Engineer: The target is barrier to autointegration factor from Popillia japonica: MKKHSNFVSEPMRNKPVGEVPGIGKTSAGRLDSRGYGESRDVLGKYLAVKGDEQRFRDFVMSNAGANSKSTGDCYKAMKEWTNNFL

The starting design is a 73-residue minibinder: MKKKREIRRAKLSEKERKLTALLDKLDEIFEEYEEEKKKKIKKSKLSKKELLKVMQTDEFKKVKKEIKKLKNQ

Backbone model:
């Protein structure tokens, strides 16, 4: 998808969390209210759990209210971004 | 803007705050090089080649190493 490839190919900068693949407006609002207002904050969580797939997916489902597909999209974006830049 | 971000991030764990602060520094490094490019070409993003070059600098590698260390705690 164009959203995914654009996201993982460039610095996150100040992108709001809704620009993360798999994160729609409702999920973005939930994440923002919990302190994850920018894409960078979600990446920080991904790194904090050492990139563990299950722990990160559980976080997204619990805190964003995302379904399994959207959660998977978010995980893949964080994993690929990390592979590209870290 | 910074005050809003700080208030929001206060909800995060200490490990998350430290990691996100290091990610801020990576973005600042990218911004620094974009500003230098901008002096010659108005409103230009760094190309993939330019991003890779920035990622090879000692400045970038130092922050990346700090992220890796903190991540593995």
């Amino acid at each position: 998808m164009k959203k995914h490839s654009n996201f993982v190919s460039e610095p996150m900068r100040n992108k709001p969390v809704g620009e993360v693949p798999g994160i729609g407006k409702t999920s973005a609002g939930r994440l923002d209210s919990r302190g994850y207002g920018e894409s960078r904050d979600v990446l920080g969580k991904y790194l904090a759990v050492k990139g563990d797939e299950q722990r990160f997916r559980d976080f997204v489902m619990s805190n964003a209210g995302a379904n399994s597909k959207s959660t998977g999209d978010c995980y893949k974006a964080m994993k690929e971004w990390t592979n590209n830049f870290l | 803007m910074k005050k809003k971000r700080e208030i929001r991030r206060a909800k995060l764990s200490e490990k998350e705050r430290k990691l996100t602060a290091l990610l801020d520094k990576l973005d600042e490094i990218f911004e620094e090089y974009e500003e230098e490019k901008k002096k010659k070409i108005k409103k230009s993003k760094l190309s993939k080649k330019e991003l890779l070059k920035v990622m090879q600098t000692d400045e970038f590698k130092k922050v990346k190493k700090e992220i890796k260390k903190l991540k593995n705690q």

How does it sit?

Analyst: The binder's first helix sets Arg5, Arg8 and Arg9 against an acidic target patch of Asp32, Glu38 and Asp41. Its second helix lays Leu19 and Leu23 over target Leu47, then presents acidic side chains to target Arg40 and Arg13. The last two helices reach target Pro11, Phe85 and Leu86. These structures, like every gain, loss or tie, are computed rather than measured.

Engineer: True or false: changing binder serine 44 to arginine and lysine 71 to methionine strengthens binding.

Analyst: False; predicted binding is essentially unchanged, so the starting design remains the current lead. Position 44 has no steady target contact with either residue, and methionine rests against target Leu47 and Lys50 just as lysine does.

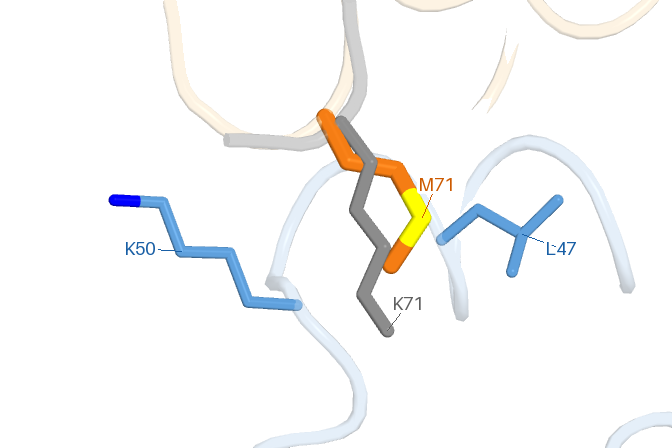
Lysine 71 to methionine beside target Leu47 and Lys50, with the old side chain gray, the new one orange and target residues blue. Here and below, any dashes link polar atoms that lie close in one sampled model; some don't hold up in repeat predictions, and the text doesn't count them.

Engineer: Should lysine 11 to leucine with leucine 12 to phenylalanine be avoided?

Analyst: Not necessarily; the pair is predicted to be neutral, and the lead stands. Position 11 gives up its contacts, including a hydrogen bond to the target's Ser33 backbone, while the larger ring at 12 reaches target Asp41. The losses and gains may cancel.

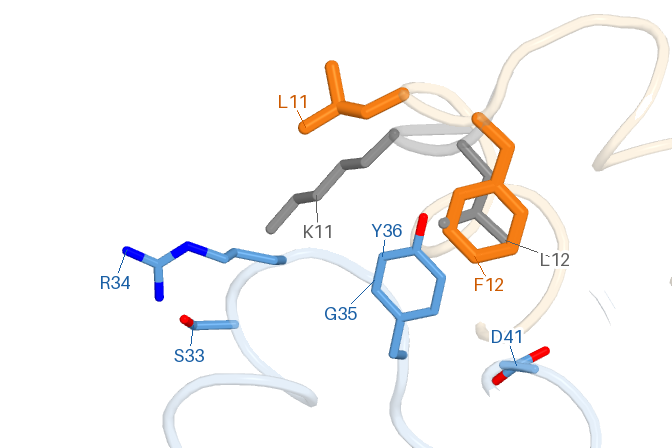
Lysine 11 to leucine and leucine 12 to phenylalanine near target Ser33, Gly35, Tyr36 and Asp41.

Engineer: What is the net effect of glutamate 16 to tyrosine with aspartate 24 to arginine?

Analyst: No net effect is predicted, and neither is kept. Tyrosine trades a salt bridge with target Lys45 for broader packing and a hydrogen bond to the target's Asp41 backbone. Arginine turns an attraction to target Arg40 into a meeting of like charges, perhaps offsetting that packing.

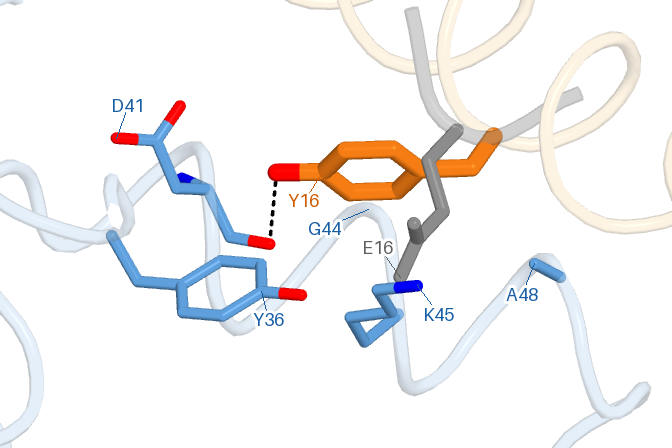
Glutamate 16 to tyrosine among target Tyr36, Asp41, Gly44 and Lys45.

Engineer: True or false: lysine 11 to serine with leucine 23 to methionine improves binding.

Analyst: False; predicted binding weakens, so the lead holds. Binder Leu23 normally nestles against target Arg40, Leu43 and Leu47, where flexible methionine might fit less snugly. This design cannot be placed reliably, however, so contacts cannot explain the loss.

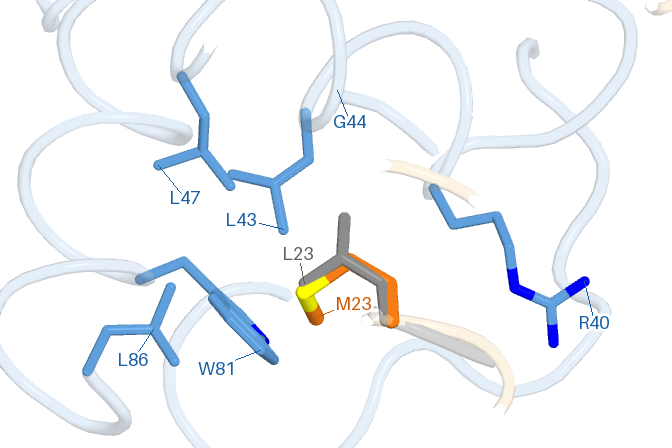
Leucine 23 to methionine with target Arg40, Leu43 and Leu47.

Engineer: Should lysine 71 to alanine be avoided?

Analyst: No, it boosts predicted binding and gives a new lead. Alanine still touches target Leu47 but no longer target Lys50, and binder Lys68 gains a hydrogen bond to the target's Leu86 backbone. The neutral methionine design also removes the charge and gains that bond, so alanine's small size may be what matters.

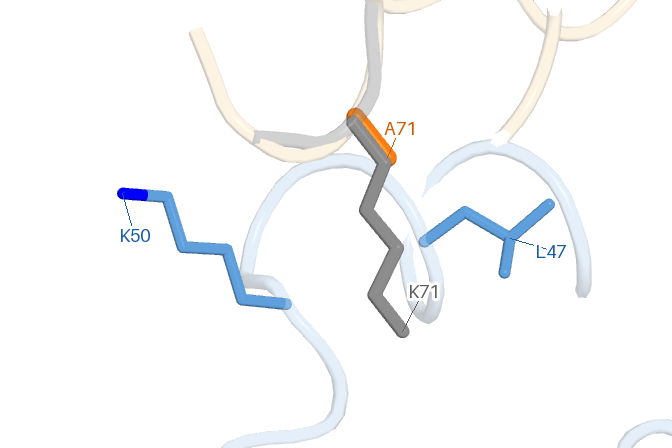
Lysine 71 to alanine beside target Leu47 and Lys50.

Engineer: What happens overall when the current lead takes glutamate 16 to threonine and aspartate 27 to valine?

Analyst: A net gain in modelled binding, and both carry forward. Threonine lies against target Gly44 and Lys45, and valine against target Arg13 and Arg40. Each gives up a salt bridge, which suggests that compact packing against long basic side chains can serve as well as pairing with their charges.

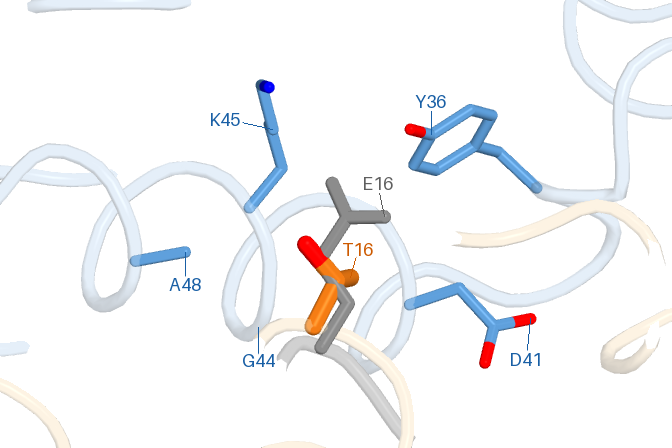
Glutamate 16 to threonine near target Tyr36, Gly44 and Lys45.

Engineer: True or false: leucine 19 to threonine with valine 27 to glutamate tightens binding.

Analyst: False; computed binding gets weaker, and both are dropped. Threonine hydrogen-bonds to the target backbone at Gly44, and glutamate at Met12 and Arg13. Those bonds apparently fail to repay the loss of hydrophobic side chains, since polar groups must shed water to form them.

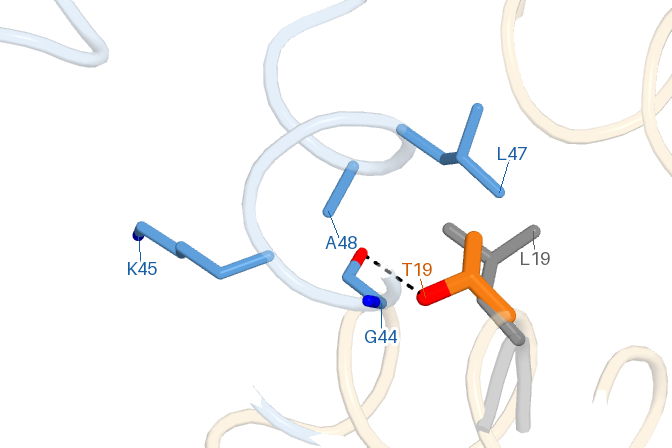
Leucine 19 to threonine against target Gly44, Leu47 and Ala48.

Engineer: Should a designer avoid changing binder lysine 25 to glutamate and lysine 45 to arginine?

Analyst: No, predicted binding improves, and this becomes the current lead. Position 25 makes no steady contact. Position 45 exchanges a salt bridge with target Glu10 for packing against target Arg13. Arginines can stack despite their like charges, but the contacts do not clearly explain the gain.

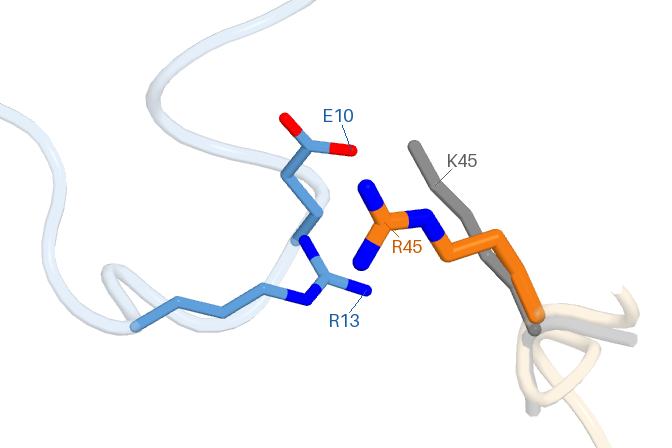
Binder lysine 45 to arginine near target Glu10 and Arg13.

Engineer: What is the net effect of arginine 9 to tryptophan?

Analyst: A large loss in predicted binding, so arginine stays. It forms salt bridges with both Glu38 and Asp41 of the target, whereas tryptophan offers only a hydrogen bond to the latter. A bulky, neutral ring seems a poor match for this acidic patch.

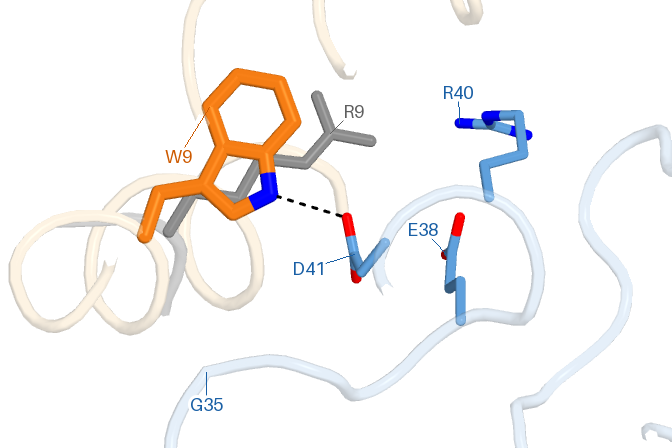
Arginine 9 to tryptophan beside target Glu38, Arg40 and Asp41.

Engineer: True or false: leucine 19 to glutamate with phenylalanine 60 to tyrosine strengthens binding.

Analyst: False; predicted binding is far weaker, and neither is kept. No dependable pose emerges. In the lead, binder Leu19 covers target Leu47 and Ala48, while binder Phe60 only grazes target Phe85. A charge on that nonpolar surface at 19 is the likelier cause, though it is not isolated.

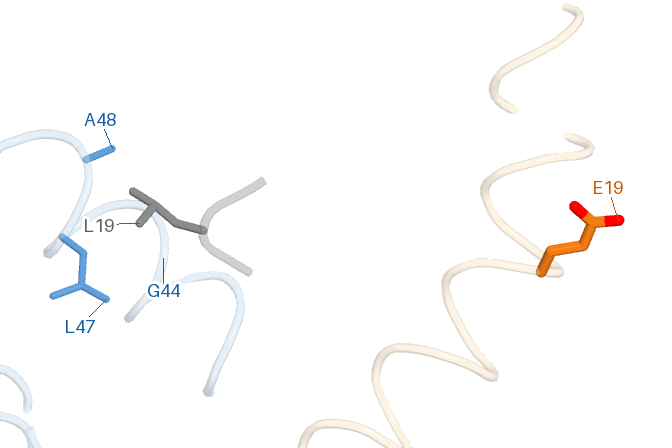
Leucine 19 to glutamate, laid onto the earlier design's pose, with target Gly44, Leu47 and Ala48.

Engineer: Should threonine 20 to valine with glutamate 34 to aspartate be avoided?

Analyst: No, modelled binding rises, and both join the lead. Valine replaces a hydroxyl with a methyl, staying against target Asp41 while leaving target Arg40. The shorter aspartate preserves the salt bridge with target Arg13. With no new contacts, the reason for the gain is unclear.

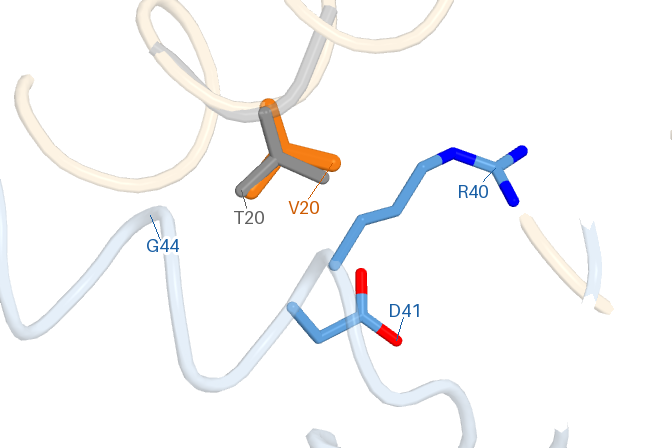
Threonine 20 to valine near target Arg40, Asp41 and Gly44.

Engineer: Where do glutamate 31 to leucine and leucine 51 to isoleucine leave binding?

Analyst: With a predicted net gain, making this the current lead. Position 31 swaps the hydrogen bond it now makes to target Asn14 for packing against target Arg13, while isoleucine keeps the contact with target Pro11. Nonpolar cover for that arginine may help, though either change could be responsible.

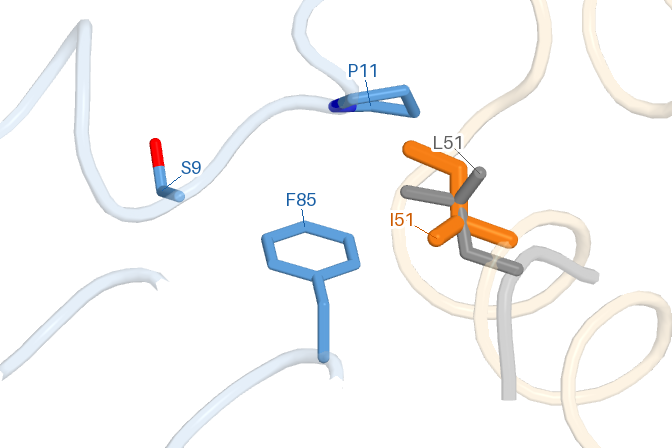
Leucine 51 to isoleucine with target Ser9, Pro11 and Phe85.

Engineer: True or false: arginine 8 to asparagine with arginine 45 to isoleucine improves binding.

Analyst: False; computed binding falls sharply, and the lead stands. Binder Arg8 pairs with target Asp32, Glu38 and Asp41, and binder Arg45 leans on target Arg13. Neither replacement holds a steady contact, and the binder shifts, plausibly because short, neutral asparagine cannot anchor the first helix.

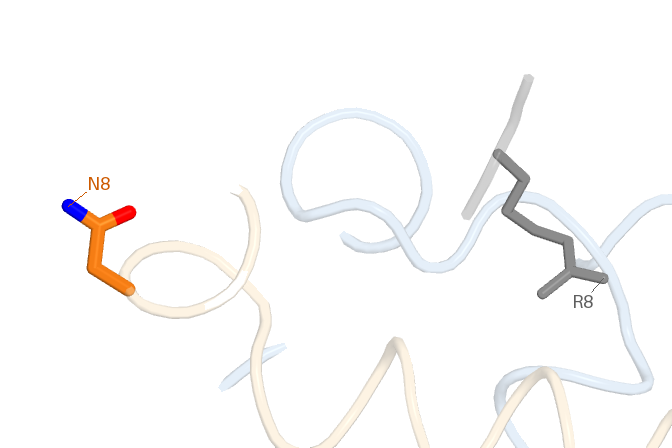
Arginine 8 to asparagine, with the old binder laid onto the new pose.

Engineer: Should phenylalanine 30 to tryptophan with isoleucine 67 to leucine be avoided?

Analyst: Yes, predicted binding drops steeply, so both are discarded. In the lead, binder Phe30 meets target Pro11 and binder Ile67 meets target Leu86. A larger ring or different branching might spoil those fits, but the new pose is too uncertain to tell.

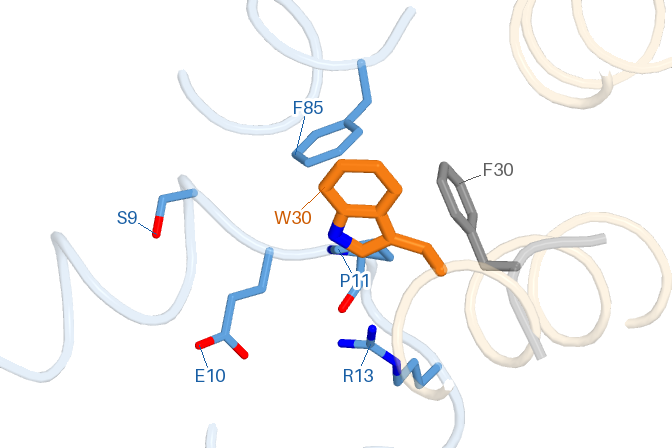
Phenylalanine 30 to tryptophan, laid onto the earlier design's pose, near target Pro11, Arg13 and Phe85.

Engineer: What is the net effect of arginine 9 to histidine with glutamine 73 to aspartate?

Analyst: A net loss in predicted binding, leaving the lead unchanged. Histidine hydrogen-bonds to target Asp41 but, being mostly uncharged, forfeits arginine's salt bridges. Position 73 only brushes target Lys50 either way, so position 9 is the more probable cause.

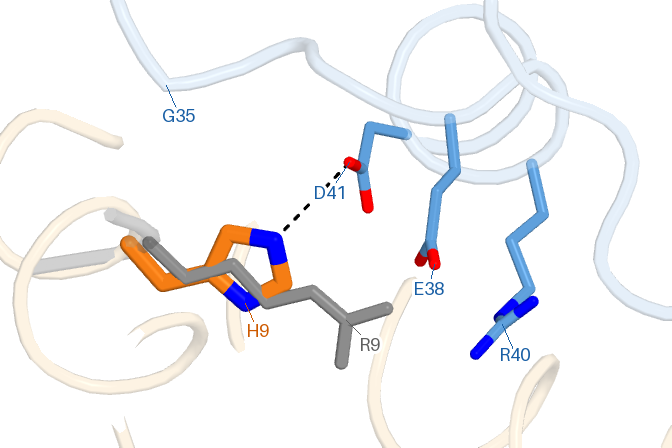
Arginine 9 to histidine beside target Glu38, Arg40 and Asp41.

Engineer: True or false: leucine 12 to aspartate with arginine 45 to leucine tightens binding.

Analyst: False; modelled binding is much weaker, and neither carries forward. The new leucine still touches target Arg13. Aspartate trades packing against target Gly35 and Tyr36 for polar bonds to target Tyr36 and Lys45. Binder Arg8 and Arg9 both lose target Glu38, suggesting that the first helix is unsettled.

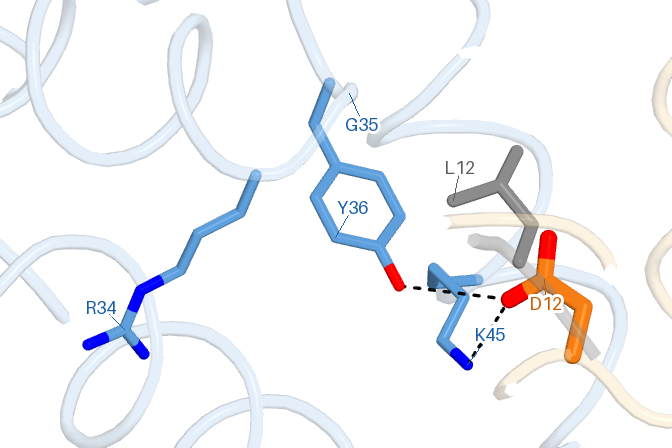
Leucine 12 to aspartate among target Gly35, Tyr36 and Lys45.

Engineer: Should arginine 9 to lysine with isoleucine 51 to methionine be avoided?

Analyst: Yes, predicted binding falls a long way, and the lead holds. Methionine keeps target Pro11 and adds target Glu10, but lysine finds no steady partner, and binder Arg8 loses its bridges to target Glu38 and Asp41. Arginine's forked head may matter at 9, beyond its charge.

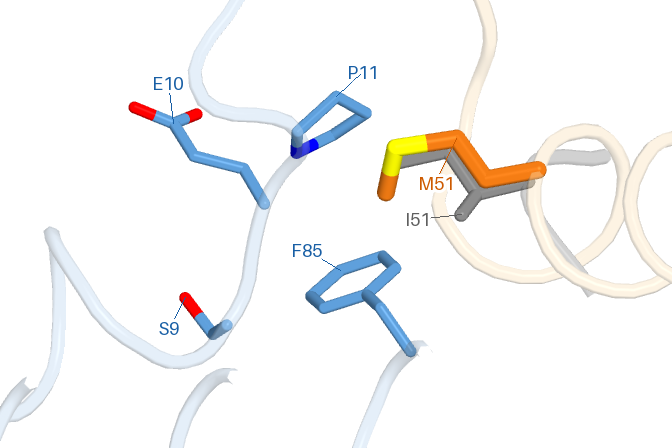
Isoleucine 51 to methionine near target Glu10, Pro11 and Phe85.

Engineer: What is the overall result of lysine 11 to methionine with isoleucine 51 to valine?

Analyst: A large loss in computed binding, so neither is adopted. Methionine lacks the amine that bonds to the target's Ser33 backbone, and the smaller valine loses target Pro11. The binder shifts, perhaps because separate footholds loosen together.

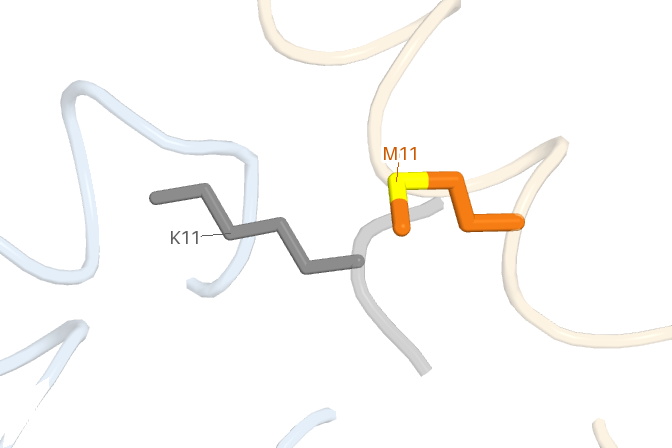
Lysine 11 to methionine, with the old binder laid onto the new pose.

Engineer: Which design comes out best?

Analyst: The one combining binder Thr16, Val20, Glu25, Val27, Leu31, Asp34, Arg45, Ile51 and Ala71, predicted to bind far better than the start: MKKKREIRRAKLSEKTRKLVALLDELVEIFLEYDEEKKKKIKKSRLSKKEILKVMQTDEFKKVKKEIKKLANQ

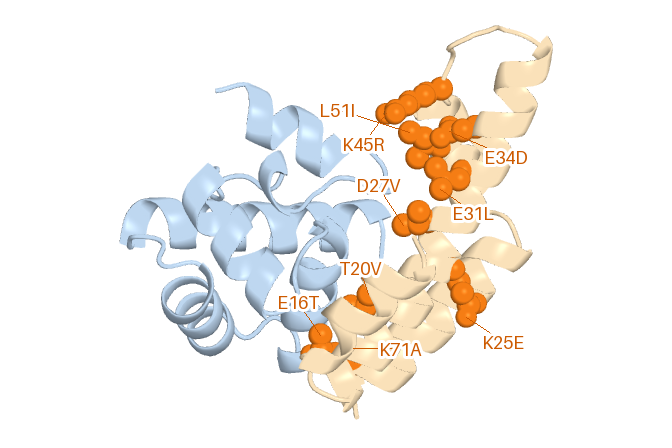
The final complex, with the target pale blue, the binder pale orange and side chains that differ from the start as orange spheres.

Engineer: What does this target want from a binder?

Analyst: The predictions favor arginines at binder positions 8 and 9, facing the target's Asp32, Glu38 and Asp41 patch, with binder Lys11 and Leu12 holding the neighboring surface. They favor leucines at 19 and 23 over target Leu47, compact residues at 16 and 20, and a small one at 71.

Around target Arg13, they favor nonpolar binder Val27 and Leu31 alongside Asp34 and Arg45, while binder Asp24 pairs with target Arg40. Binder Phe30 and Ile51 cover target Pro11, and binder Lys64, Ile67 and Lys68 hold target Leu86.

They disfavor replacing the arginines at 8 and 9, or putting polar residues at 12 or 19, even when new hydrogen bonds form. Conservative swaps near target Pro11 also call for care. Most of these preferences come from paired changes; only alanine at 71 and tryptophan at 9 are assessed alone.